The target was an Lrp/AsnC ligand binding domain-containing protein from Bacteroidales.

Target sequence: MGHHQLDNLDYKILKLIASNARIPFLEVARECNVSGAAIHQRVQKLTNLGIIKGSEFTLDSNRIGFETCAYIGVYLQTPGQFKEVMDKLQNIPEVVECHYTTGKYDMFLKIYARNNNHLLQIIHTKLQPLGLARTESIISFKEAFRRQLPIENISTYEKAESNYTTGNEESGEEPVKKKRGRKSNSAI

Starting minibinder, 88 residues: GSNELYTIMLWDPETGEDIPEVVREKRLKRILKVAKRYYKETKDKDLKKVYDAFIAFINFRLEYGDAEEQGDRVIFQKSYVEDIIDEA

Modelled complex:
């Protein structure tokens, strides 16, 4: 019950710390019009619930020598490979995200590399030996932006969504589009 | 070998289809030469990064052979590289 019941103060705290993880708790307390002890208690609660998982600086990967970012779709040969492949992927430091997906891929990875040649070497020397059926790579040549979640109280968000969807708007059909698949191009 | 076939995987945003462009080694080397010229001449820094990736891909394939046996693909949006391919 309490794991999913956040109040307005909880959301305001999350919004402040998500935009600046180094914000002093005294400043958070002032912004929320509560005591510093109250902020400390709430942050501890949110951490214990696992809502706050930690903090880290955001880095410009290119300026520290990671010039290439790519997304790699993975097809497994058998469903039984998931755990073994996941465990091995965790030991490849260039793999910074790994997702199980509902689409045509079994897993979807985000990889940083020193450059494009290094990326291709990672695929060839570190991914190929995992015994995958296939990989498909898309190189990200520009990260336009990355940001934190749009943190709002769920009840406020649901109310705004309800008002929007009941209007006279004809844009209500942002359908789940079919993913464009390899089906039409896998004829090779 | 000069008769070896190589696949450049292109994605067509108008159709949503993946298009395999299959070329012989001799043409792949011409594509590489044209790509290097486009890289040198472009003033668009985003396109320059795309061309760098394309060049790296071609060099890798020339060294290791076509990836079809190995089951990996690097996909390029058709519109970024088709002029290079067509010129070659």
């Amino acid at each position: 019950m309490g794991h999913h019941q956040l109040d307005n103060l909880d959301y305001k705290i999350l919004k402040l710390i998500a935009s600046n993880a180094r914000i002093p708790f005294l400043e958070v307390a002032r912004e929320c019009n509560v005591s510093g002890a109250a902020i400390h208690q709430r942050v501890q609660k949110l951490t214990n619930l696992g809502i706050i998982k930690g903090s880290e600086f955001t880095l410009d990967s290119n300026r520290i020598g990671f010039e290439t970012c790519a997304y790699i779709g993975v097809y497994l040969q058998t469903p039984g490979q998931f755990k073994e492949v996941m465990d091995k992927l965790q030991n490849i430091p260039e793999v910074v995200e790994c997702h199980y997906t509902t689409g045509k891929y079994d897993m979807f990875l985000k990889i940083y590399a020193r450059n494009n040649n290094h990326l291709l070497q990672i695929i060839h020397t570190k991914l190929q030996p995992l015994g995958l059926a296939r990989t498909e790579s898309i190189i990200s040549f520009k990260e336009a932006f990355r940001r934190q979640l749009p943190i709002e109280n769920i009840s406020t968000y649901e109310k705004a969504e309800s008002n929007y969807t009941t209007g006279n708007e004809e844009s209500g059909e942002e359908p789940v589009k079919k993913k464009r698949g390899r089906k039409s191009n896998s004829a090779i | 070998g000069s008769n070896e076939l190589y696949t450049i995987m292109l994605w067509d945003p108008e159709t949503g289809e993946d298009i395999p462009e299959v070329v012989r080694e001799k043409r792949l080397k011409r594509i590489l030469k044209v790509a290097k010229r486009y890289y040198k001449e472009t003033k668009d820094k985003d396109l320059k990064k795309v061309y760098d990736a394309f060049i790296a891909f071609i060099n890798f394939r020339l060294e290791y052979g076509d990836a079809e046996e190995q089951g990996d693909r690097v996909i390029f949006q058709k519109s970024y590289v088709e002029d290079i391919i067509d010129e070659a």

The site on the target comprised a helical stretch from N116 to Q128, a strand from A133 to I139, and a loop carrying F141 and K142. The binder met it mainly through helix 2, strand 3 and the loop between them. All structures and outcomes here were computed from models of the interface, and none was measured. Each variant was compared with the parent sequence, meaning the best design up to that point.

## Variant 1: V50R, F57Q, V74L

In binder helix 2, V50 rested on target F141 and F57 grazed target L120, while V74 in strand 3 lay against target I139. Under these substitutions, the interface was predicted to weaken. The binder could not be placed reliably, so its new contacts were unknown. Putting charged and polar groups against hydrophobic residues may have been costly, but no substitution was tested alone.

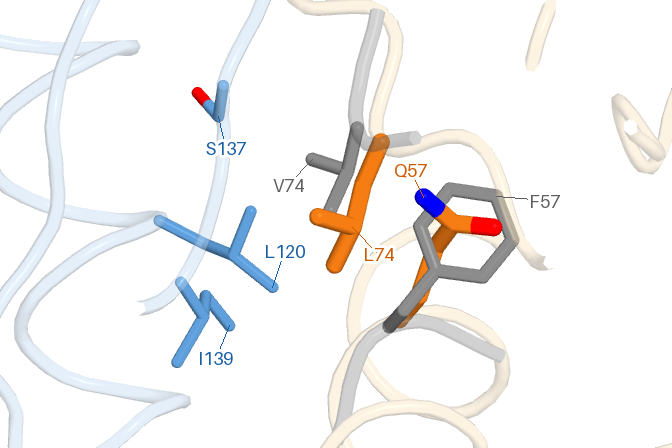
V74L and F57Q near target L120, S137 and I139, with old side chains gray, new ones orange and target residues blue. Each close-up shows one of several predicted models, with close polar atoms joined by dashes; the discussion ignores those that don't recur across predictions.

## Variant 2: G16E

G16, in binder strand 2, had no consistent contact with the target. Computationally, the binder carrying G16E bound comparably to the parent sequence, which was retained. The glutamate found no partner either, and binder V74 lost its contact with target I139 at no apparent cost.

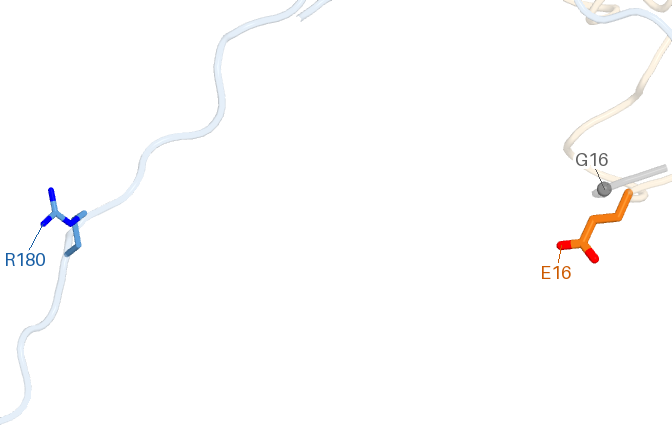
G16E, shown with target R180.

## Variant 3: F60Y, E69K

Binder F60, in helix 2, sat against target L120, Q121 and H124, while the binder's loop residue E69 made no lasting contact. There was reason to expect stronger binding from this pair, and the variant became the parent sequence. Y60 kept L120 and H124 but not Q121, and K69 stayed unengaged. Tyrosine preserves the ring and adds a hydroxyl, but the contacts did not explain the gain or assign it to either substitution.

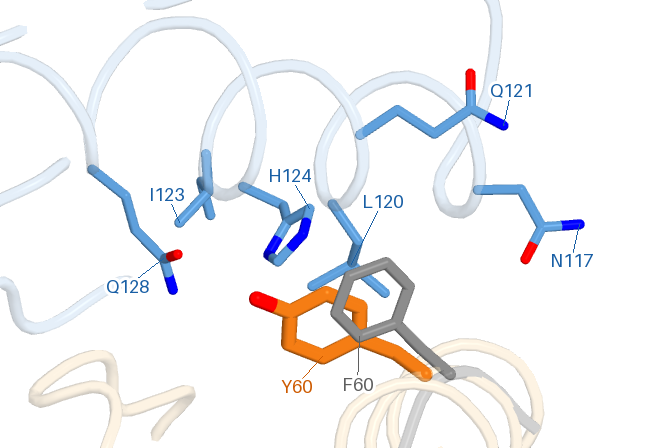
F60Y among target N117, L120, Q121, I123, H124 and Q128.

## Variant 4: Y80I

Y80, in binder helix 3, leaned on target F141. As a variant of the parent sequence, Y80I was a weaker binder in the prediction. I80 made no stable contact, and F141 lost its packing with binder D46 while gaining binder A53. A short, branched side chain probably could not reach F141 as the ring had.

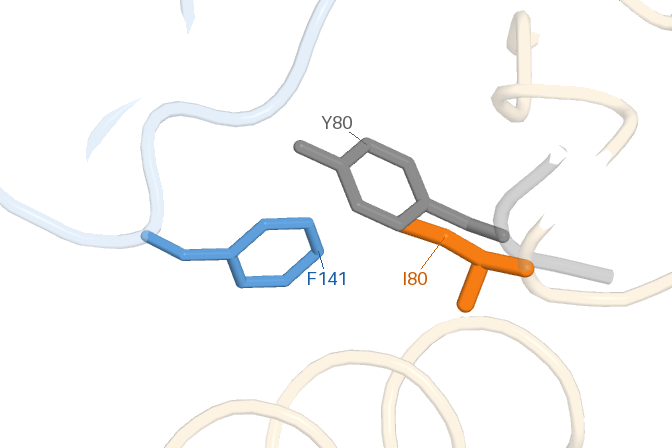
Y80I beside target F141.

## Variant 5: R73N

In binder strand 3, R73 formed backbone hydrogen bonds with target T135 and S137 and a salt bridge with E136, but also lay against the target's like-charged R134. With R73N in place, the modelled binder plausibly bound better, and the substitution was carried forward. N73 kept only the backbone bonds. Relief of repulsion may have outweighed the lost salt bridge in this background.

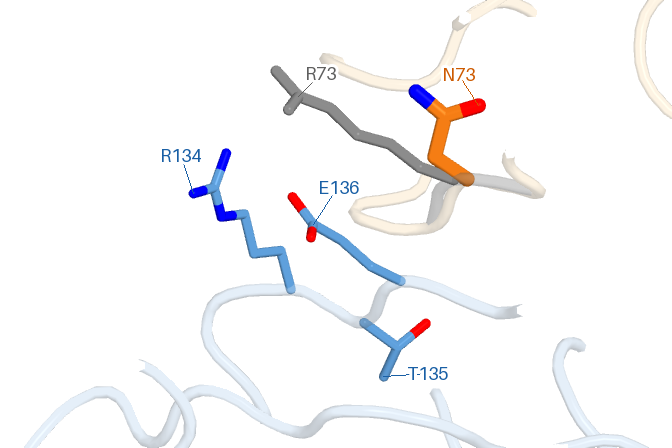
R73N opposite target R134, T135 and E136.

## Variant 6: D46Y, Y60I, Y64Q

Along binder helix 2, D46 touched target F141 and formed a salt bridge with K142. Y60 contacted target L120 and H124 and by now hydrogen-bonded to Q128, while Y64 rested on H124. With these substitutions, predicted affinity fell sharply. No trustworthy arrangement of the complex emerged. Removing both rings and the acidic group probably undermined both ends of the helix's contact surface.

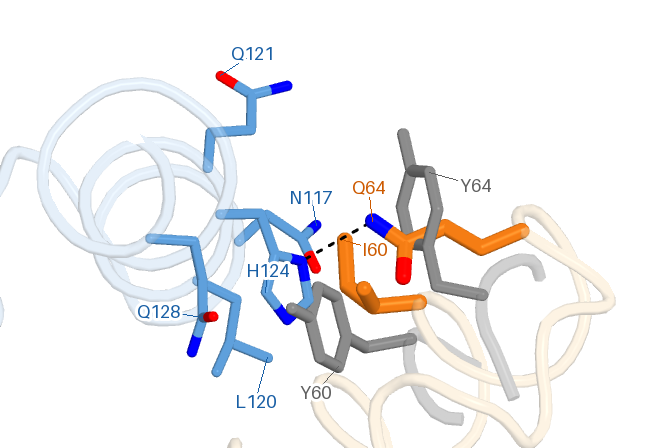
Y60I and Y64Q near target N117, L120, Q121, H124 and Q128.

## Variant 7: Y60F

This reversal removed the hydroxyl linking binder Y60 to target Q128. Under Y60F, the computed interface became weaker. F60 still met target L120 and H124, but the binder shifted on the target. The hydrogen bond may have helped to position this particular parent sequence.

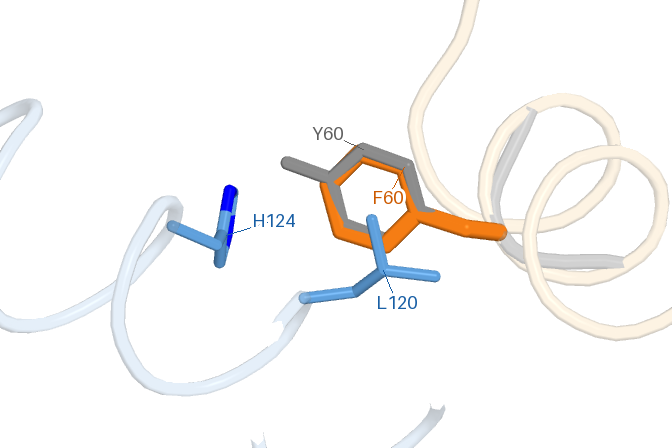
Y60F with target L120 and H124, the old binder laid onto the new pose.

## Variant 8: Y64N

Binder Y64 lay against target H124. Computationally, the binder carrying Y64N bound less favorably than the parent sequence. N64 only brushed the histidine, which gained a hydrogen bond from binder Y60. That bond apparently did not make up for the loss of a broad aromatic surface.

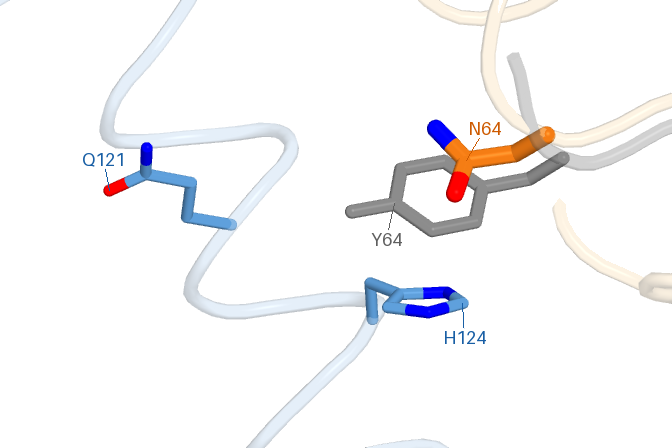
Y64N near target Q121 and H124.

## Variant 9: A53T, D72G

A53 in binder helix 2 lightly touched target N116 and I139, and D72 in strand 3 contacted target I123 and hydrogen-bonded to Q128. There was reason to expect much weaker binding from this pair.

T53 pressed against N116 and I139 and hydrogen-bonded to N116, and binder G71 gained a backbone hydrogen bond to target T135. G72, however, merely skimmed I123, Q128 and T135. Glycine may have left a gap and loosened the strand, or threonine may have crowded a tight space.

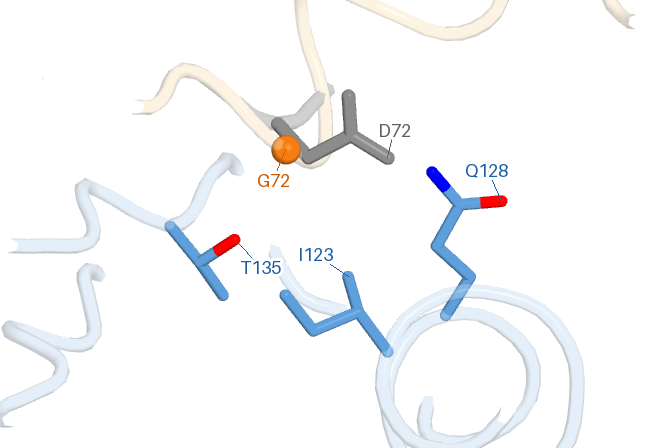
D72G with target I123, Q128 and T135.

## Variant 10: Y64L, Q70T, G71D

Binder Y64 covered target H124. In the following loop, Q70 hydrogen-bonded to target Q128, and G71 paired its backbone with target T135. This variant was predicted to be a weaker binder than the parent sequence.

L64 scarcely reached H124, and T70 lost Q128. D71 kept the backbone bond and met target R134, and binder D72 gained a hydrogen bond to T135. Losses along the target helix seemingly outweighed gains along its strand.

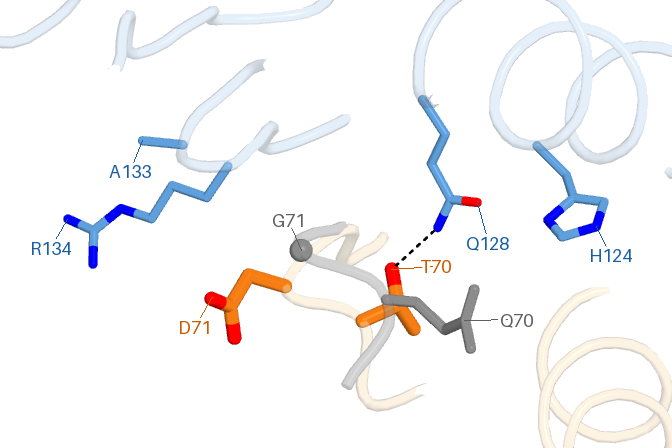
G71D and Q70T near target H124, Q128, A133 and R134.

## Variant 11: Y80M

Methionine replaced binder Y80, whose ring lay against target F141. With Y80M in place, the modelled binder plausibly bound worse. M80 held no contact, and binder D46 lost both F141 and its salt bridge to target K142. Binder K49 hydrogen-bonded to the F141 backbone, and binder A53 moved into contact with F141. As with isoleucine, hydrophobicity alone seemed a poor replacement for the ring.

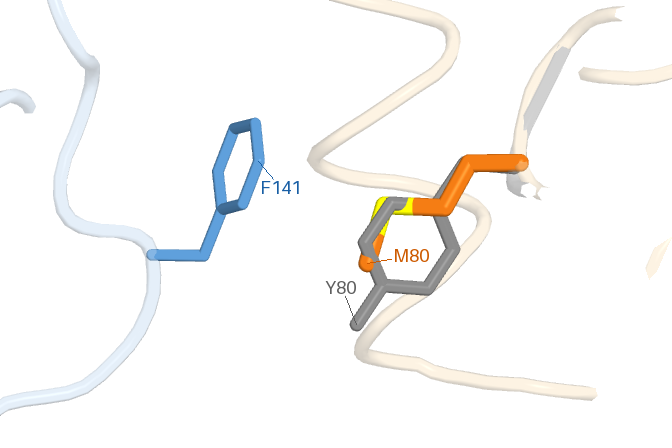
Y80M beside target F141.

## Variant 12: R61M, D72I, N73R

R61 in binder helix 2 had no regular partner. Binder D72 touched target I123 and hydrogen-bonded to Q128, and N73 paired its backbone with target T135 and S137. Through these substitutions, predicted affinity rose, and all three entered the parent sequence.

I72 nestled against I123 and Q128, M61 stayed out of contact, and binder Y60 gained a hydrogen bond to target H124. R73 kept the backbone pairing and recovered its salt bridge to target E136, again close to R134. Isoleucine suits both a strand and a hydrophobic neighbor, and arginine had earlier fared worse than asparagine, so D72I was a plausible contributor, though it was never isolated.

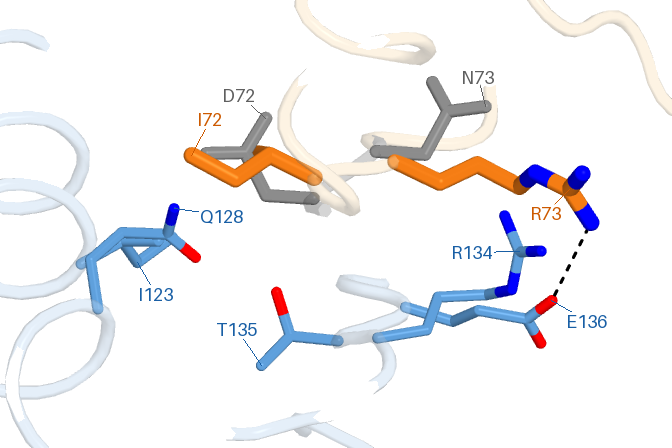
N73R and D72I with target I123, Q128, R134, T135 and E136.

## Variant 13: D52K, A56V

In binder helix 2, D52 hydrogen-bonded to target N116, and A56 sat against the same residue. Under these substitutions, the interface was predicted to become far weaker. K52 hardly reached N116, while V56 contacted target N116 and N117. The lost hydrogen bond, the reversed charge or the added bulk could each have contributed.

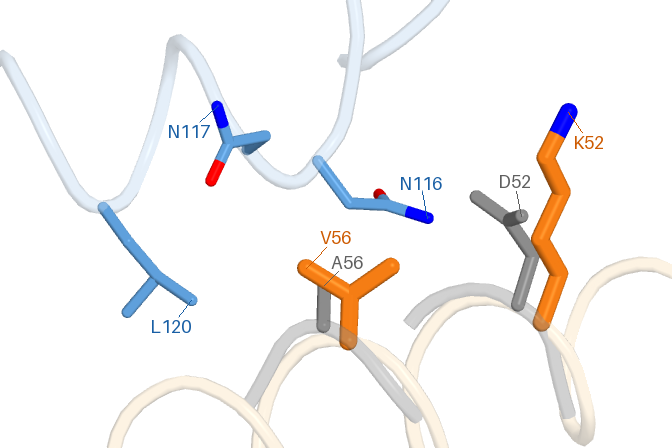
A56V and D52K near target N116, N117 and L120.

## Variant 14: Y60A, E68L

Binder Y60 lay across target L120 and H124, hydrogen-bonding to the latter, and E68 in the binder's loop formed a salt bridge with target R134. Computationally, this variant bound far less favorably than the parent sequence.

A60 retained only L120, and L68 had no partner. New contacts from binder A56, Y64 and I72 to target N117, T125 and H124, respectively, apparently could not replace the ring and the charge pair.

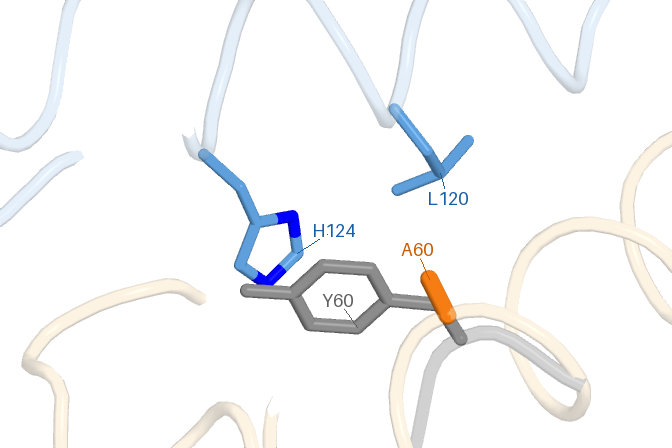
Y60A with target L120 and H124.

## Variant 15: Y60L, G71Q, V74L

Binder Y60 engaged target L120 and H124, G71 bonded to the backbone of target T135, and V74 grazed target L120, S137 and I139. There was reason to expect these substitutions to weaken binding greatly.

L60 kept L120 but lost H124. Q71 preserved the backbone bond, contacted target A133 and R134 and hydrogen-bonded to R134, while L74 settled against S137 and I139. Loss of the ring at position 60 was again a likely cause, although the larger residues may also have introduced strain.

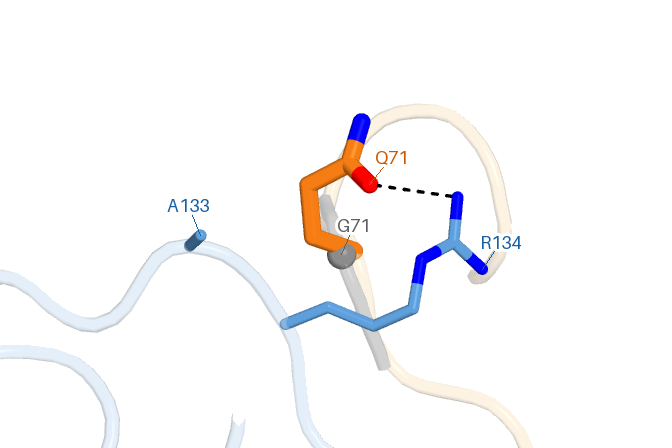
G71Q beside target A133 and R134.

## Variant 16: D46E, A56N

Binder D46 touched target F141 and paired with the charge of K142, and binder A56 rested on target N116. As a variant of the parent sequence, this was a weaker predicted binder. E46 kept its predecessor's interactions and added packing against K142, while N56 met target N116 and N117. No lost contact explained the result, though N56, like V56, may have been too large.

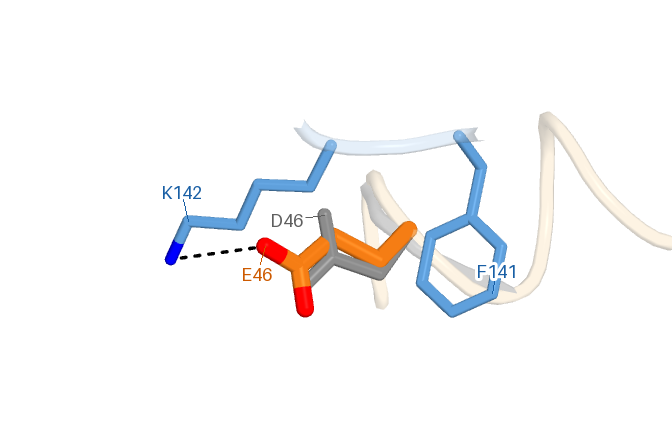
D46E with target F141 and K142.

## Variant 17: Y60F

In this parent sequence, binder Y60 hydrogen-bonded to target H124 rather than Q128. With Y60F in place, the modelled binder plausibly bound about the same, and tyrosine was retained. F60 still covered target L120 and H124. Set beside variant 7, this suggested that the hydroxyl's value depended on its surroundings, and that here the ring sufficed.

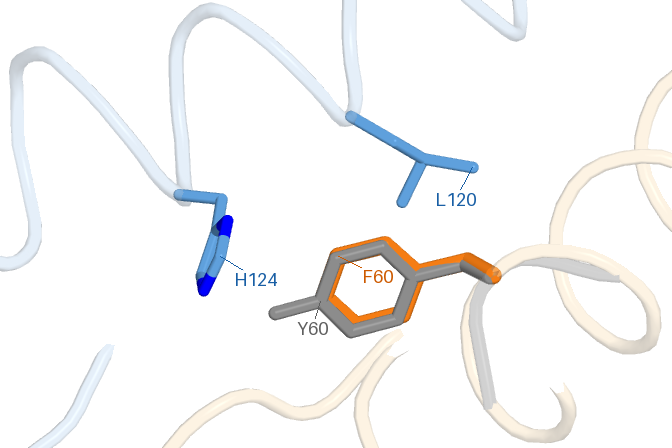
Y60F against target L120 and H124.

## Variant 18: Q70Y

Q70, in the binder's loop, made a backbone hydrogen bond to target Q128. With Q70Y, predicted affinity held steady, and the parent sequence was kept. Y70 lay against target H124 and Q128 without that bond. Binder F57 gained contact with target L120, while binder I72 lost Q128. The gains and losses probably offset each other.

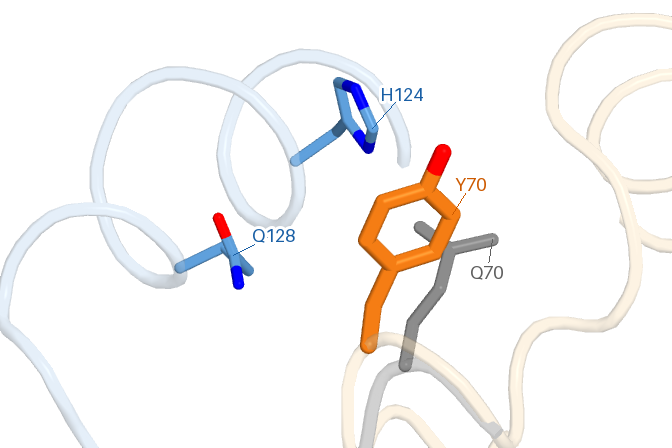
Q70Y near target H124 and Q128.

## The final design and what the target favored

The best design was variant 12, predicted to bind far better than the start. It carried F60Y, R61M, E69K and D72I, with position 73 back at arginine.

Final sequence: GSNELYTIMLWDPETGEDIPEVVREKRLKRILKVAKRYYKETKDKDLKKVYDAFIAFINYMLEYGDAEKQGIRVIFQKSYVEDIIDEA

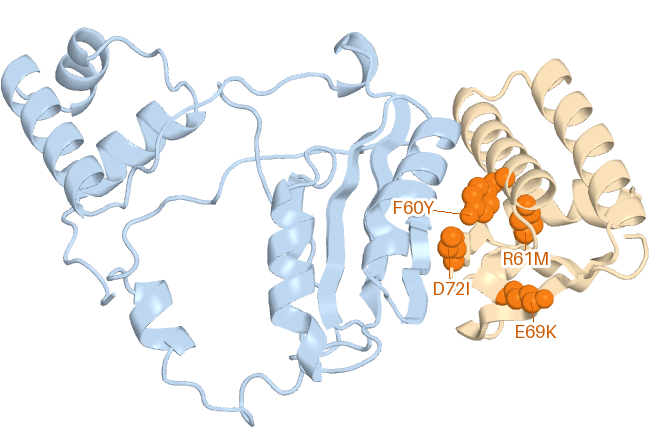
The final complex, with the target pale blue, the binder pale orange and side chains that differ from the start as orange spheres.

The predictions favored aromatic rings at binder position 60 against target L120 and H124, at 64 against H124, and at 80 against F141. Tyrosine served at all three, and phenylalanine matched it at 60 in the final background only.

Along the target strand, the favored designs paired the backbone of binder residues 71, 73 and 75 with target T135 and S137. Either asparagine or arginine at 73 supported that pairing, and the best design placed isoleucine at 72 against target I123. It also kept the acidic binder residues D46, D52 and E68 facing target K142, N116 and R134, the hydrophobic V50 against target F141, and small alanines at 53 and 56. The evidence for these residues and for I72 came only from combined substitutions.

The predictions argued against non-aromatic residues at 60, 64 or 80 and, less certainly, against glycine at 72, extra bulk near target N116 and loss of the acidic side chains. Extra contacts elsewhere did not compensate for giving up a ring.